The starting design was an antibody Fv modelled against a YCII-related domain-containing protein from Actinomycetota. Its CDR-H3 lay against a target helix, while its light chain covered the neighbouring strands and a loop.

Target: MRWSVGFVAEGDPATDAVVTMDEVVELADAVAPLNGIATGGNSTRYGAQIVVEAETREEAIARGRAQFDAAVVKAGLPGYPVVREEAISEFEDMMGEP

Starting design: VH: QVQLQQSGAEVKKPGESLKISCKGSGYSFTSYQIGWVRQMPGKGLEWMGIINPGGSKTRYSPSFQGQVTISADKSISTAYMQWSSLKASDTAMYYCARDAGKSTEGSFSYLEQALDIWGQGTMVTVSS VL: DIQMTQSPSTLSASVGDRVTITCRASQSIMFNLAWYQQKPGKAPKLLIYQADLLQSGVPSRFSGSESGTEFTLTISSLQPDDFATYYCQQSAKFPMTFGQGTKLEIK

In silico complex, binder last:
Amino acid sequence: MRWSVGFVAEGDPATDAVVTMDEVVELADAVAPLNGIATGGNSTRYGAQIVVEAETREEAIARGRAQFDAAVVKAGLPGYPVVREEAISEFEDMMGEP
Amino acid sequence: QVQLQQSGAEVKKPGESLKISCKGSGYSFTSYQIGWVRQMPGKGLEWMGIINPGGSKTRYSPSFQGQVTISADKSISTAYMQWSSLKASDTAMYYCARDAGKSTEGSFSYLEQALDIWGQGTMVTVSS
Amino acid sequence: DIQMTQSPSTLSASVGDRVTITCRASQSIMFNLAWYQQKPGKAPKLLIYQADLLQSGVPSRFSGSESGTEFTLTISSLQPDDFATYYCQQSAKFPMTFGQGTKLEIK
């Protein structure tokens, strides 16, 4: 079963460096092989959504998190805490759209 | 100062062609995307499409695909929208706006965020 | 396409009121939401990006928040300059889509 899995990492806007759009481009390139997209930047926030094969939501999040963390390292972004995670199966996504 | 300056108001007849412009200044034009937004009289905002002037890549909302052509000339920092044959239903205000997300050339992903700088609008009136 | 549904369509309020405007996405968009203000005869102006980040030059009485697929714009103490139409816009999935707008009127 395929899942769209999303993660958001966020630094402290008072003390952490702003993530530049060039850095988000590096994240986008790192997740592209995972059929992913990146977002965020111009803030202490960055995120990605990626496609993961898994049987359960919990498995999708765990596998997706490992791939997200690896992509963040590959992109050279600061390792800000992950503050949001979500997973939507392809069946849920199809059923939710008119 | 970052700004988008749009061409002046147009009064046209059905069947005529039209090309309106949006000139960016005060920033690196090819580093940002330009989106186009329609607002019919008394109505809300409608997203029409976007151009990546650095990569010469254009995307259209399905509602506007084949209705208009979006283009850019990066040598003069200008984006365009054009119609080959105007209809009365094209009567509207047309805005260009800069997308705060950066353009990526050759990437499989787009970093689209929000429209942070807007042109003043070009009113297009199409009537007999 | 992702539908963005704003409510209410029209809101009447007095100077000094705390007002909220909501926008609901038809599917998950994470934080990929912007709020715009538009006054009659003027271009829209970006207020909030990434759901809750204040654009430079925007007064701090404006704030954004989210819960699931529901997003709110809050004006903590309404000023005369705030009477306008407000639009949300998602940027998570092509094509980008706007909400229908909320007109904020003086009572």
């Amino acid at each position: 079963m395929r899942w769209s899995v999303g993660f958001v990492a966020e630094g402290d806007p008072a003390t952490d460096a702003v993530v530049t759009m060039d850095e988000v481009v590096e994240l986008a390139d790192a997740v592209a092989p995972l059929n992913g997209i990146a977002t965020g930047g111009n803030s202490t926030r960055y995120g990605a959504q990626i496609v993961v094969e898994a049987e359960t939501r919990e498995e999708a999040i765990a596998r997706g998190r490992a791939q997200f963390d690896a992509a963040v390292v590959k992109a050279g972004l600061p390792g800000y805490p992950v503050v949001r995670e979500e997973a939507i199966s392809e069946f849920e996504d199809m059923m939710g759209e008119p | 100062q970052v700004q988008l300056q749009q061409s002046g108001a147009e009064v046209k007849k059905p069947g005529e062609s039209l090309k309106i412009s949006c000139k960016g200044s005060g920033y690196s034009f090819t580093s940002y995307q330009i989106g186009w937004v329609r607002q019919m009289p008394g109505k809300g905002l409608e997203w029409m499409g976007i151009i990546n002037p650095g990569g010469s890549k254009t995307r259209y909302s399905p509602s506007f695909q084949g209705q208009v052509t979006i283009s850019a000339d990066k040598s003069i920092s200008t984006a365009y929208m054009q119609w080959s044959s105007l209809k009365a239903s094209d009567t509207a205000m047309y805005y260009c706006a800069r997308d705060a997300g950066k353009s990526t050339e050759g990437s499989f992903s787009y970093l689209e965020q929000a429209l942070d700088i807007w042109g003043q609008g070009t009113m297009v009136t199409v009537s007999s | 396409d992702i539908q963005m549904t704003q409510s209410p369509s029209t809101l009447s309020a007095s100077v000094g009121d705390r007002v909220t405007i909501t926008c609901r996405a038809s599917q998950s968009i994470m934080f990929n939401l912007a709020w715009y203000q538009q006054k009659p005869g003027k271009a829209p102006k970006l207020l909030i990006y990434q759901a809750d980040l204040l654009q430079s030059g925007v007064p701090s009485r404006f704030s954004g928040s989210e819960s699931g697929t529901e997003f709110t714009l809050t004006i903590s103490s309404l000023q005369p300059d705030d009477f306008a139409t407000y639009y949300c816009q998602q940027s998570a999935k092509f094509p980008m889509t706007f909400g229908q707008g909320t007109k904020l009127e003086i009572k």

All structures and binding effects here were inferred by computation, and none was observed. Numbering is sequential along each chain, and residues named without a heavy-chain or light-chain label belong to the target.

Heavy-chain Leu111 rested on Met21, Val24 and Val25, and light-chain Phe31 on Val8, Thr39, Gly40 and Arg45. Salt bridges joined heavy-chain Lys102 to Asp22, light-chain Asp52 to Arg45, and light-chain Glu66 to Arg84.

The heavy-chain T58L/light-chain K93R design's predicted affinity rose above that of the start. In CDR-L3, the lysine's salt bridge with Glu97 gave way to arginine lying against Ile88. The CDR-H2 position made no lasting contact either way, so the arginine was the likelier contributor. Both mutations were carried forward as the running best.

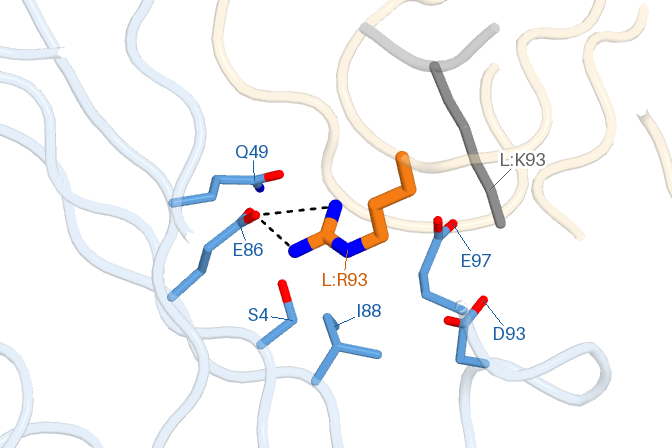
Light-chain K93R near Ile88 and Glu97, with the old side chain gray, the new one orange and target residues blue. Here and below, any dashes link polar atoms that lie close in one sampled model; some don't hold up in repeat predictions, and the text doesn't count them.

With heavy-chain F108K/light-chain M30L, predicted binding weakened. The pose shifted, and the CDR-H3 lysine grazed Asp29 where phenylalanine had grazed Ile37. In CDR-L1, leucine gained Thr39, Ala48 and Gln49 but lost methionine's contacts with Phe7 and Arg84.

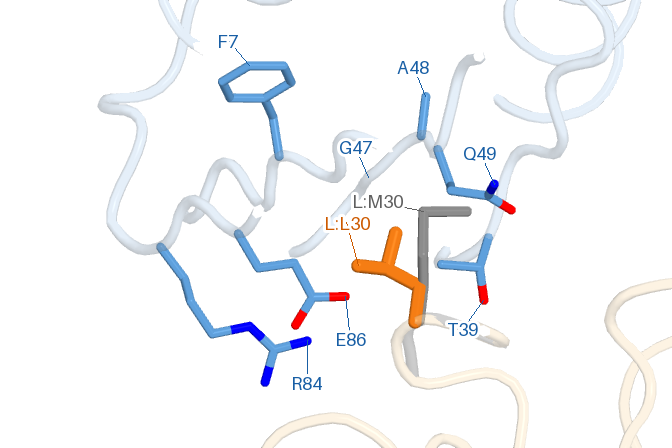
Light-chain M30L near Phe7, Gln49 and Arg84, with the old binder overlaid on the new pose.

The heavy-chain R59K/T104S design was expected to bind on par with the running best, which stayed in place. The CDR-H2 position remained out of steady contact. In CDR-H3, serine kept threonine's hydrogen bond to Asp29 without its packing, suggesting that the methyl group mattered little.

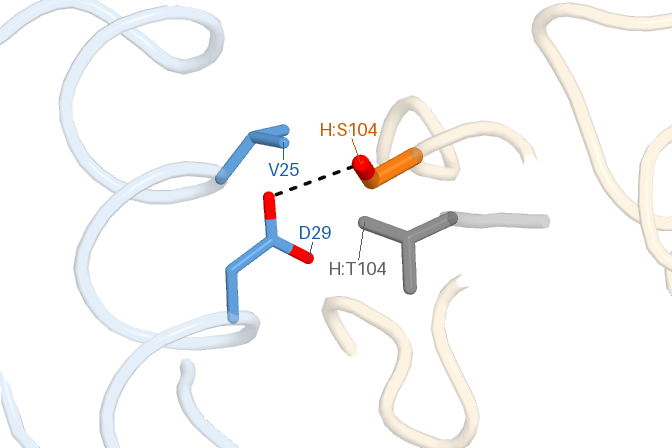
Heavy-chain T104S near Val25 and Asp29.

The modelled complex suggested that heavy-chain F108K/Q113R with light-chain M30L loosened binding. The pose moved, and the CDR-H3 arginine leaned on Met21, giving up glutamine's hydrogen bond to the Gly40 backbone. The lysine only brushed Asp29, while the leucine missed Phe7, Val8 and Arg84.

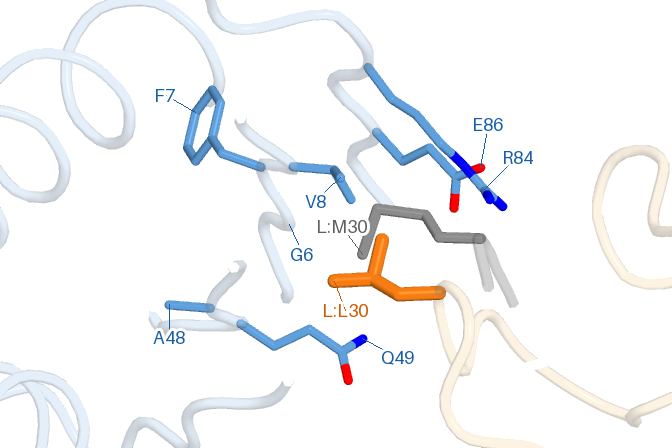
Light-chain M30L near Phe7, Val8 and Arg84.

Grafting heavy-chain Y110P/light-chain M30L onto the running best loosened its predicted grip. Proline lost tyrosine's faint contact with Ile37 and Ala38, and may have constrained CDR-H3: neighbouring heavy-chain Ser109 left Ala28 and Ala32 as the pose shifted. The leucine again missed Phe7, Val8 and Arg84.

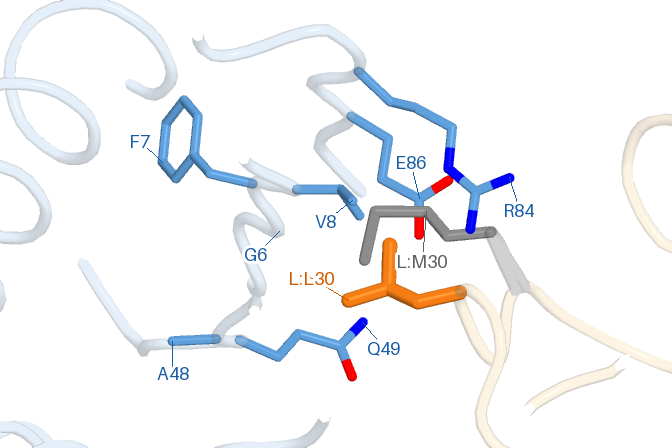
Light-chain M30L near Gly6, Ala48 and Glu86.

The heavy-chain Q113T/light-chain R93T design's predicted affinity sank far below the running best. Glutamine had hydrogen-bonded to the Gly40 backbone and arginine had rested on Ile88. Neither threonine held a contact, probably for lack of reach.

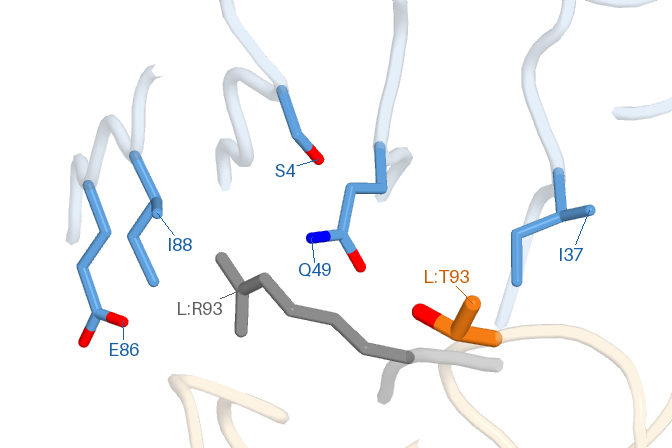
Light-chain R93T near Gln49 and Ile88.

With heavy-chain T104S/Y110P and light-chain M30L, modelled binding weakened. Serine lost the Asp29 hydrogen bond this time, proline made no stable contact, and leucine met only Gln49 and Glu86. Every M30L design had fared worse, hinting that flexible methionine fitted these strands better than branched leucine, though the mutation was never made alone.

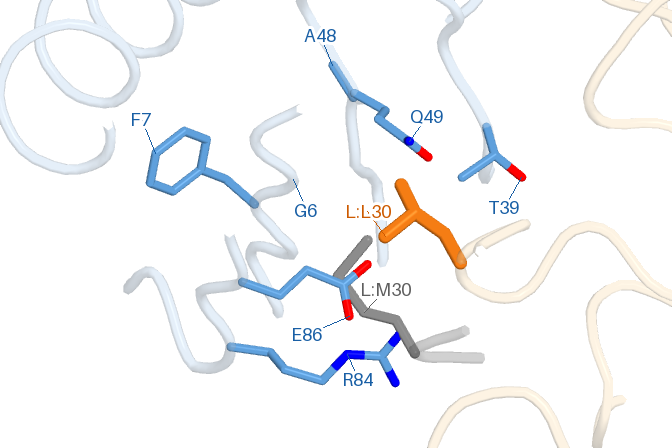
Light-chain M30L near Phe7, Gln49 and Glu86.

The heavy-chain L111K/light-chain D52I/F94L design was expected to bind far more weakly than the running best. It adopted a different pose, with lysine against Gln49 rather than leucine against Val24, Ala38 and Thr39. The CDR-L2 isoleucine met Gly40 but could not replace aspartate's salt bridge to Arg45, and the new CDR-L3 leucine only skimmed the target. Putting charge on a largely nonpolar patch and breaking an ion pair were both plausible costs.

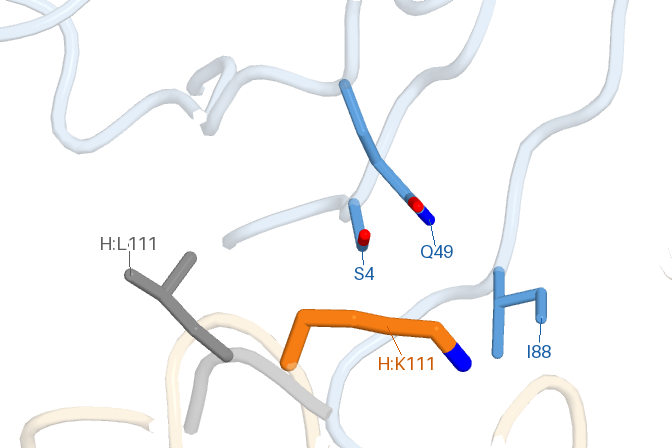
Heavy-chain L111K near Gln49 and Ile88, with the old binder overlaid on the new pose.

The model suggested that light-chain M30T/Q50L/L53T greatly loosened binding. The CDR-L1 threonine retained just Gly6 and Val8, and the CDR-L2 threonine lost leucine's light contacts. Light-chain Leu50 still touched Gly40, but glutamine's hydrogen bonds to the Gly40 and Gly41 backbone were gone, as expected of a nonpolar side chain.

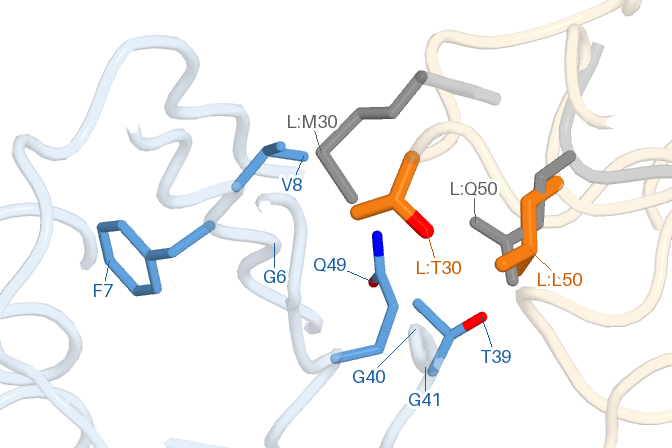
Light-chain M30T/Q50L near Gly6, Val8, Gly40 and Gly41.

Grafting heavy-chain F108K/S109I and light-chain A92L onto the running best greatly improved its predicted grip. In a shifted pose, the CDR-H3 isoleucine covered Val25 and Ala28, where serine had touched Ala28 and Ala32 and hydrogen-bonded to the Gly36 backbone. The CDR-L3 leucine settled on Ile37 and Thr39, whereas alanine had merely grazed Gln49. The lysine held no contact, so the larger nonpolar side chains probably supplied the gain, despite light-chain Met30 leaving Val8, Arg84 and Glu86. This design became the running best.

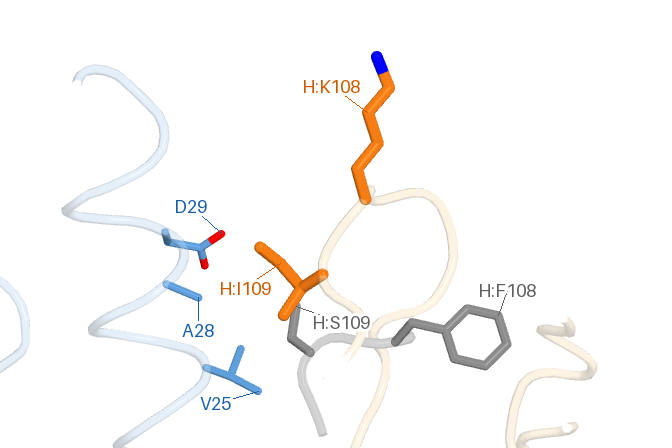
Heavy-chain F108K/S109I near Val25, Ala28 and Asp29, with the old binder overlaid on the new pose.

The light-chain L53N/L92S/R93F design's computed affinity fell far below the running best. Asparagine gave up leucine's packing against Arg45, and the small, polar serine scarcely reached Ile37. Arginine had by now been touching Ile37 and hydrogen-bonding to Gln49; phenylalanine could only lean on Gln49.

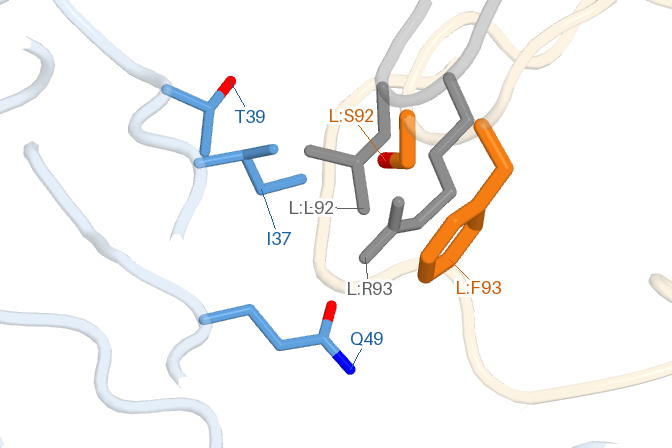
Light-chain L92S/R93F near Ile37, Thr39 and Gln49.

With heavy-chain A100L/light-chain F31E/L92V, predicted binding weakened sharply. The pose shifted, and the CDR-H3 leucine met Met21 without alanine's backbone hydrogen bond to Asn42. Glutamate turned to Arg84, vacating phenylalanine's site at Val8, Thr39, Gly40 and Arg45, while the shorter valine traded Ile37 and Thr39 for Gln49. Lost nonpolar coverage probably contributed.

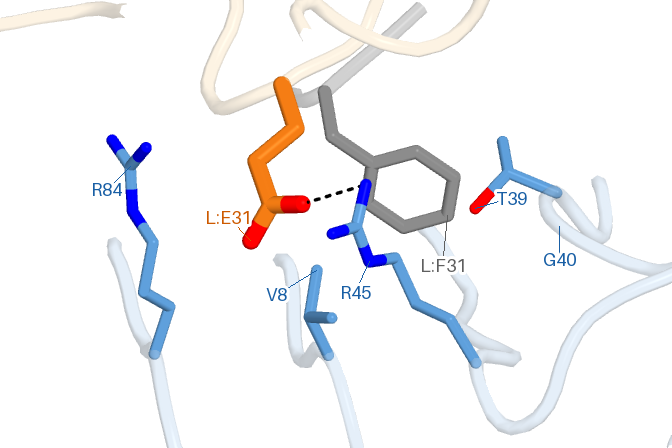
Light-chain F31E near Val8, Thr39, Arg45 and Arg84.

The heavy-chain G101Y/light-chain R93L design was expected to bind much more weakly than the running best. Where glycine had brushed Met21, tyrosine covered Met21 and Val24 and hydrogen-bonded to the Gly40 backbone. Its bulk may have disturbed CDR-H3, since heavy-chain Ala100 lost Asn42 and heavy-chain Lys102 lost its Asp22 salt bridge. The leucine kept Ile37 but lacked arginine's hydrogen bond to Gln49.

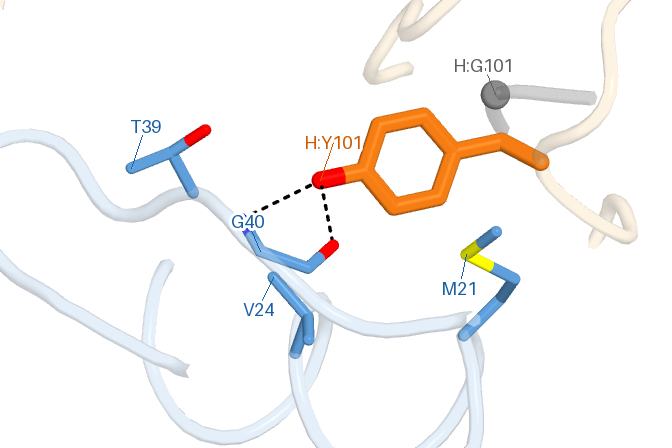
Heavy-chain G101Y near Met21, Val24 and Gly40.

The modelled complex suggested that light-chain S28D/R93K loosened binding substantially. In CDR-L1, aspartate exchanged serine's hydrogen bonds to Gln49 and Glu86 for a salt bridge with Arg84. Lysine lost Ile37 and only grazed Gln49, suggesting that positive charge alone could not stand in for arginine.

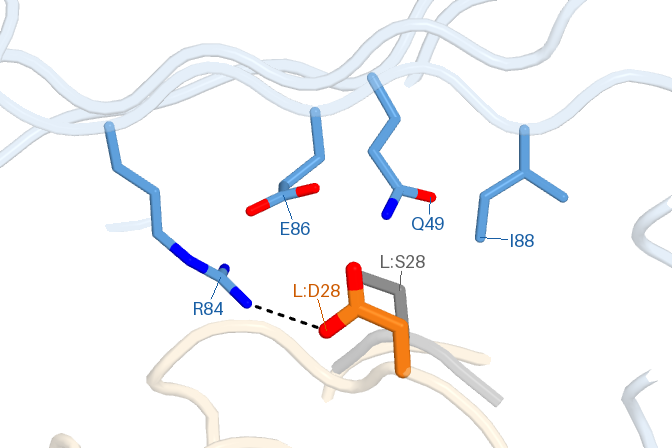
Light-chain S28D near Gln49, Arg84 and Glu86.

Grafting heavy-chain A100L/G101S and light-chain S28N onto the running best greatly loosened its predicted grip. The pose moved, leucine again traded the Asn42 hydrogen bond for Met21, and the new serine, like glycine, only brushed Met21. Asparagine lost the hydrogen bonds to Gln49 and Glu86, perhaps because that site suited a smaller side chain.

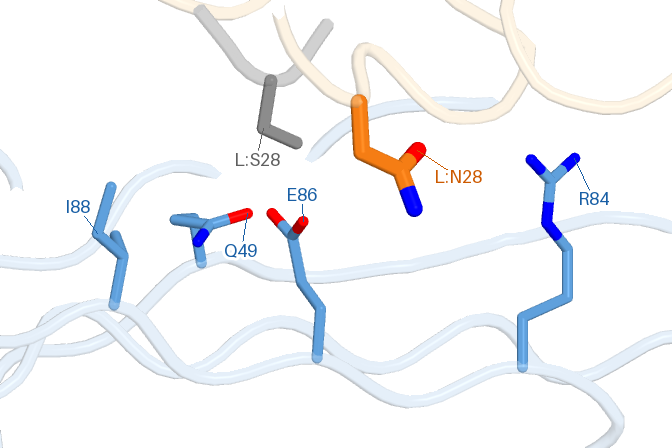
Light-chain S28N near Gln49, Arg84 and Glu86.

The best design overall carried heavy-chain T58L/F108K/S109I and light-chain A92L/K93R. It had a confidently modelled interface and was predicted to bind far better than the start.

Final design: VH: QVQLQQSGAEVKKPGESLKISCKGSGYSFTSYQIGWVRQMPGKGLEWMGIINPGGSKLRYSPSFQGQVTISADKSISTAYMQWSSLKASDTAMYYCARDAGKSTEGSKIYLEQALDIWGQGTMVTVSS VL: DIQMTQSPSTLSASVGDRVTITCRASQSIMFNLAWYQQKPGKAPKLLIYQADLLQSGVPSRFSGSESGTEFTLTISSLQPDDFATYYCQQSLRFPMTFGQGTKLEIK

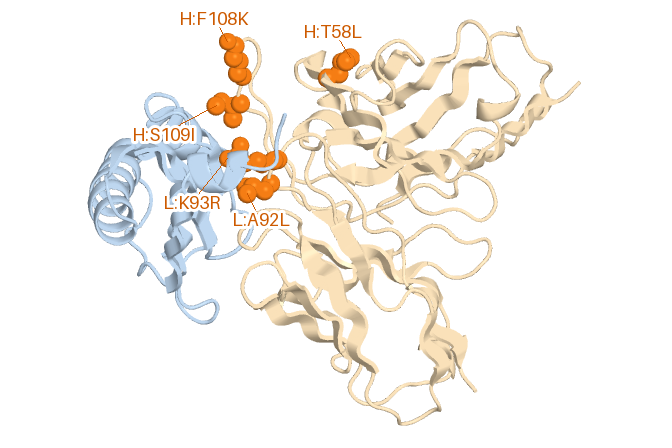
The final complex, with the target pale blue, the binder pale orange and side chains that differ from the start as orange spheres.

Because mutations came in groups, preferences at single positions remained inferences. The predictions favored nonpolar coverage in two places: heavy-chain Ile109 and Leu111 on the helix from Met21 to Ala28, and light-chain Met30, Phe31 and Leu92 on the strands around Thr39. They also favored polar side chains with the right reach: heavy-chain Gln113 and light-chain Gln50 at the loop from Gly40 to Ser43, and light-chain Ser28 and Arg93 at Gln49. The salt bridges to Asp22, Arg45 and Arg84 persisted from the start. The predictions disfavored adding charge at the nonpolar anchors, shrinking light-chain Leu92, replacing light-chain Arg93, enlarging heavy-chain Ala100 or Gly101, and trading established hydrogen bonds for new packing.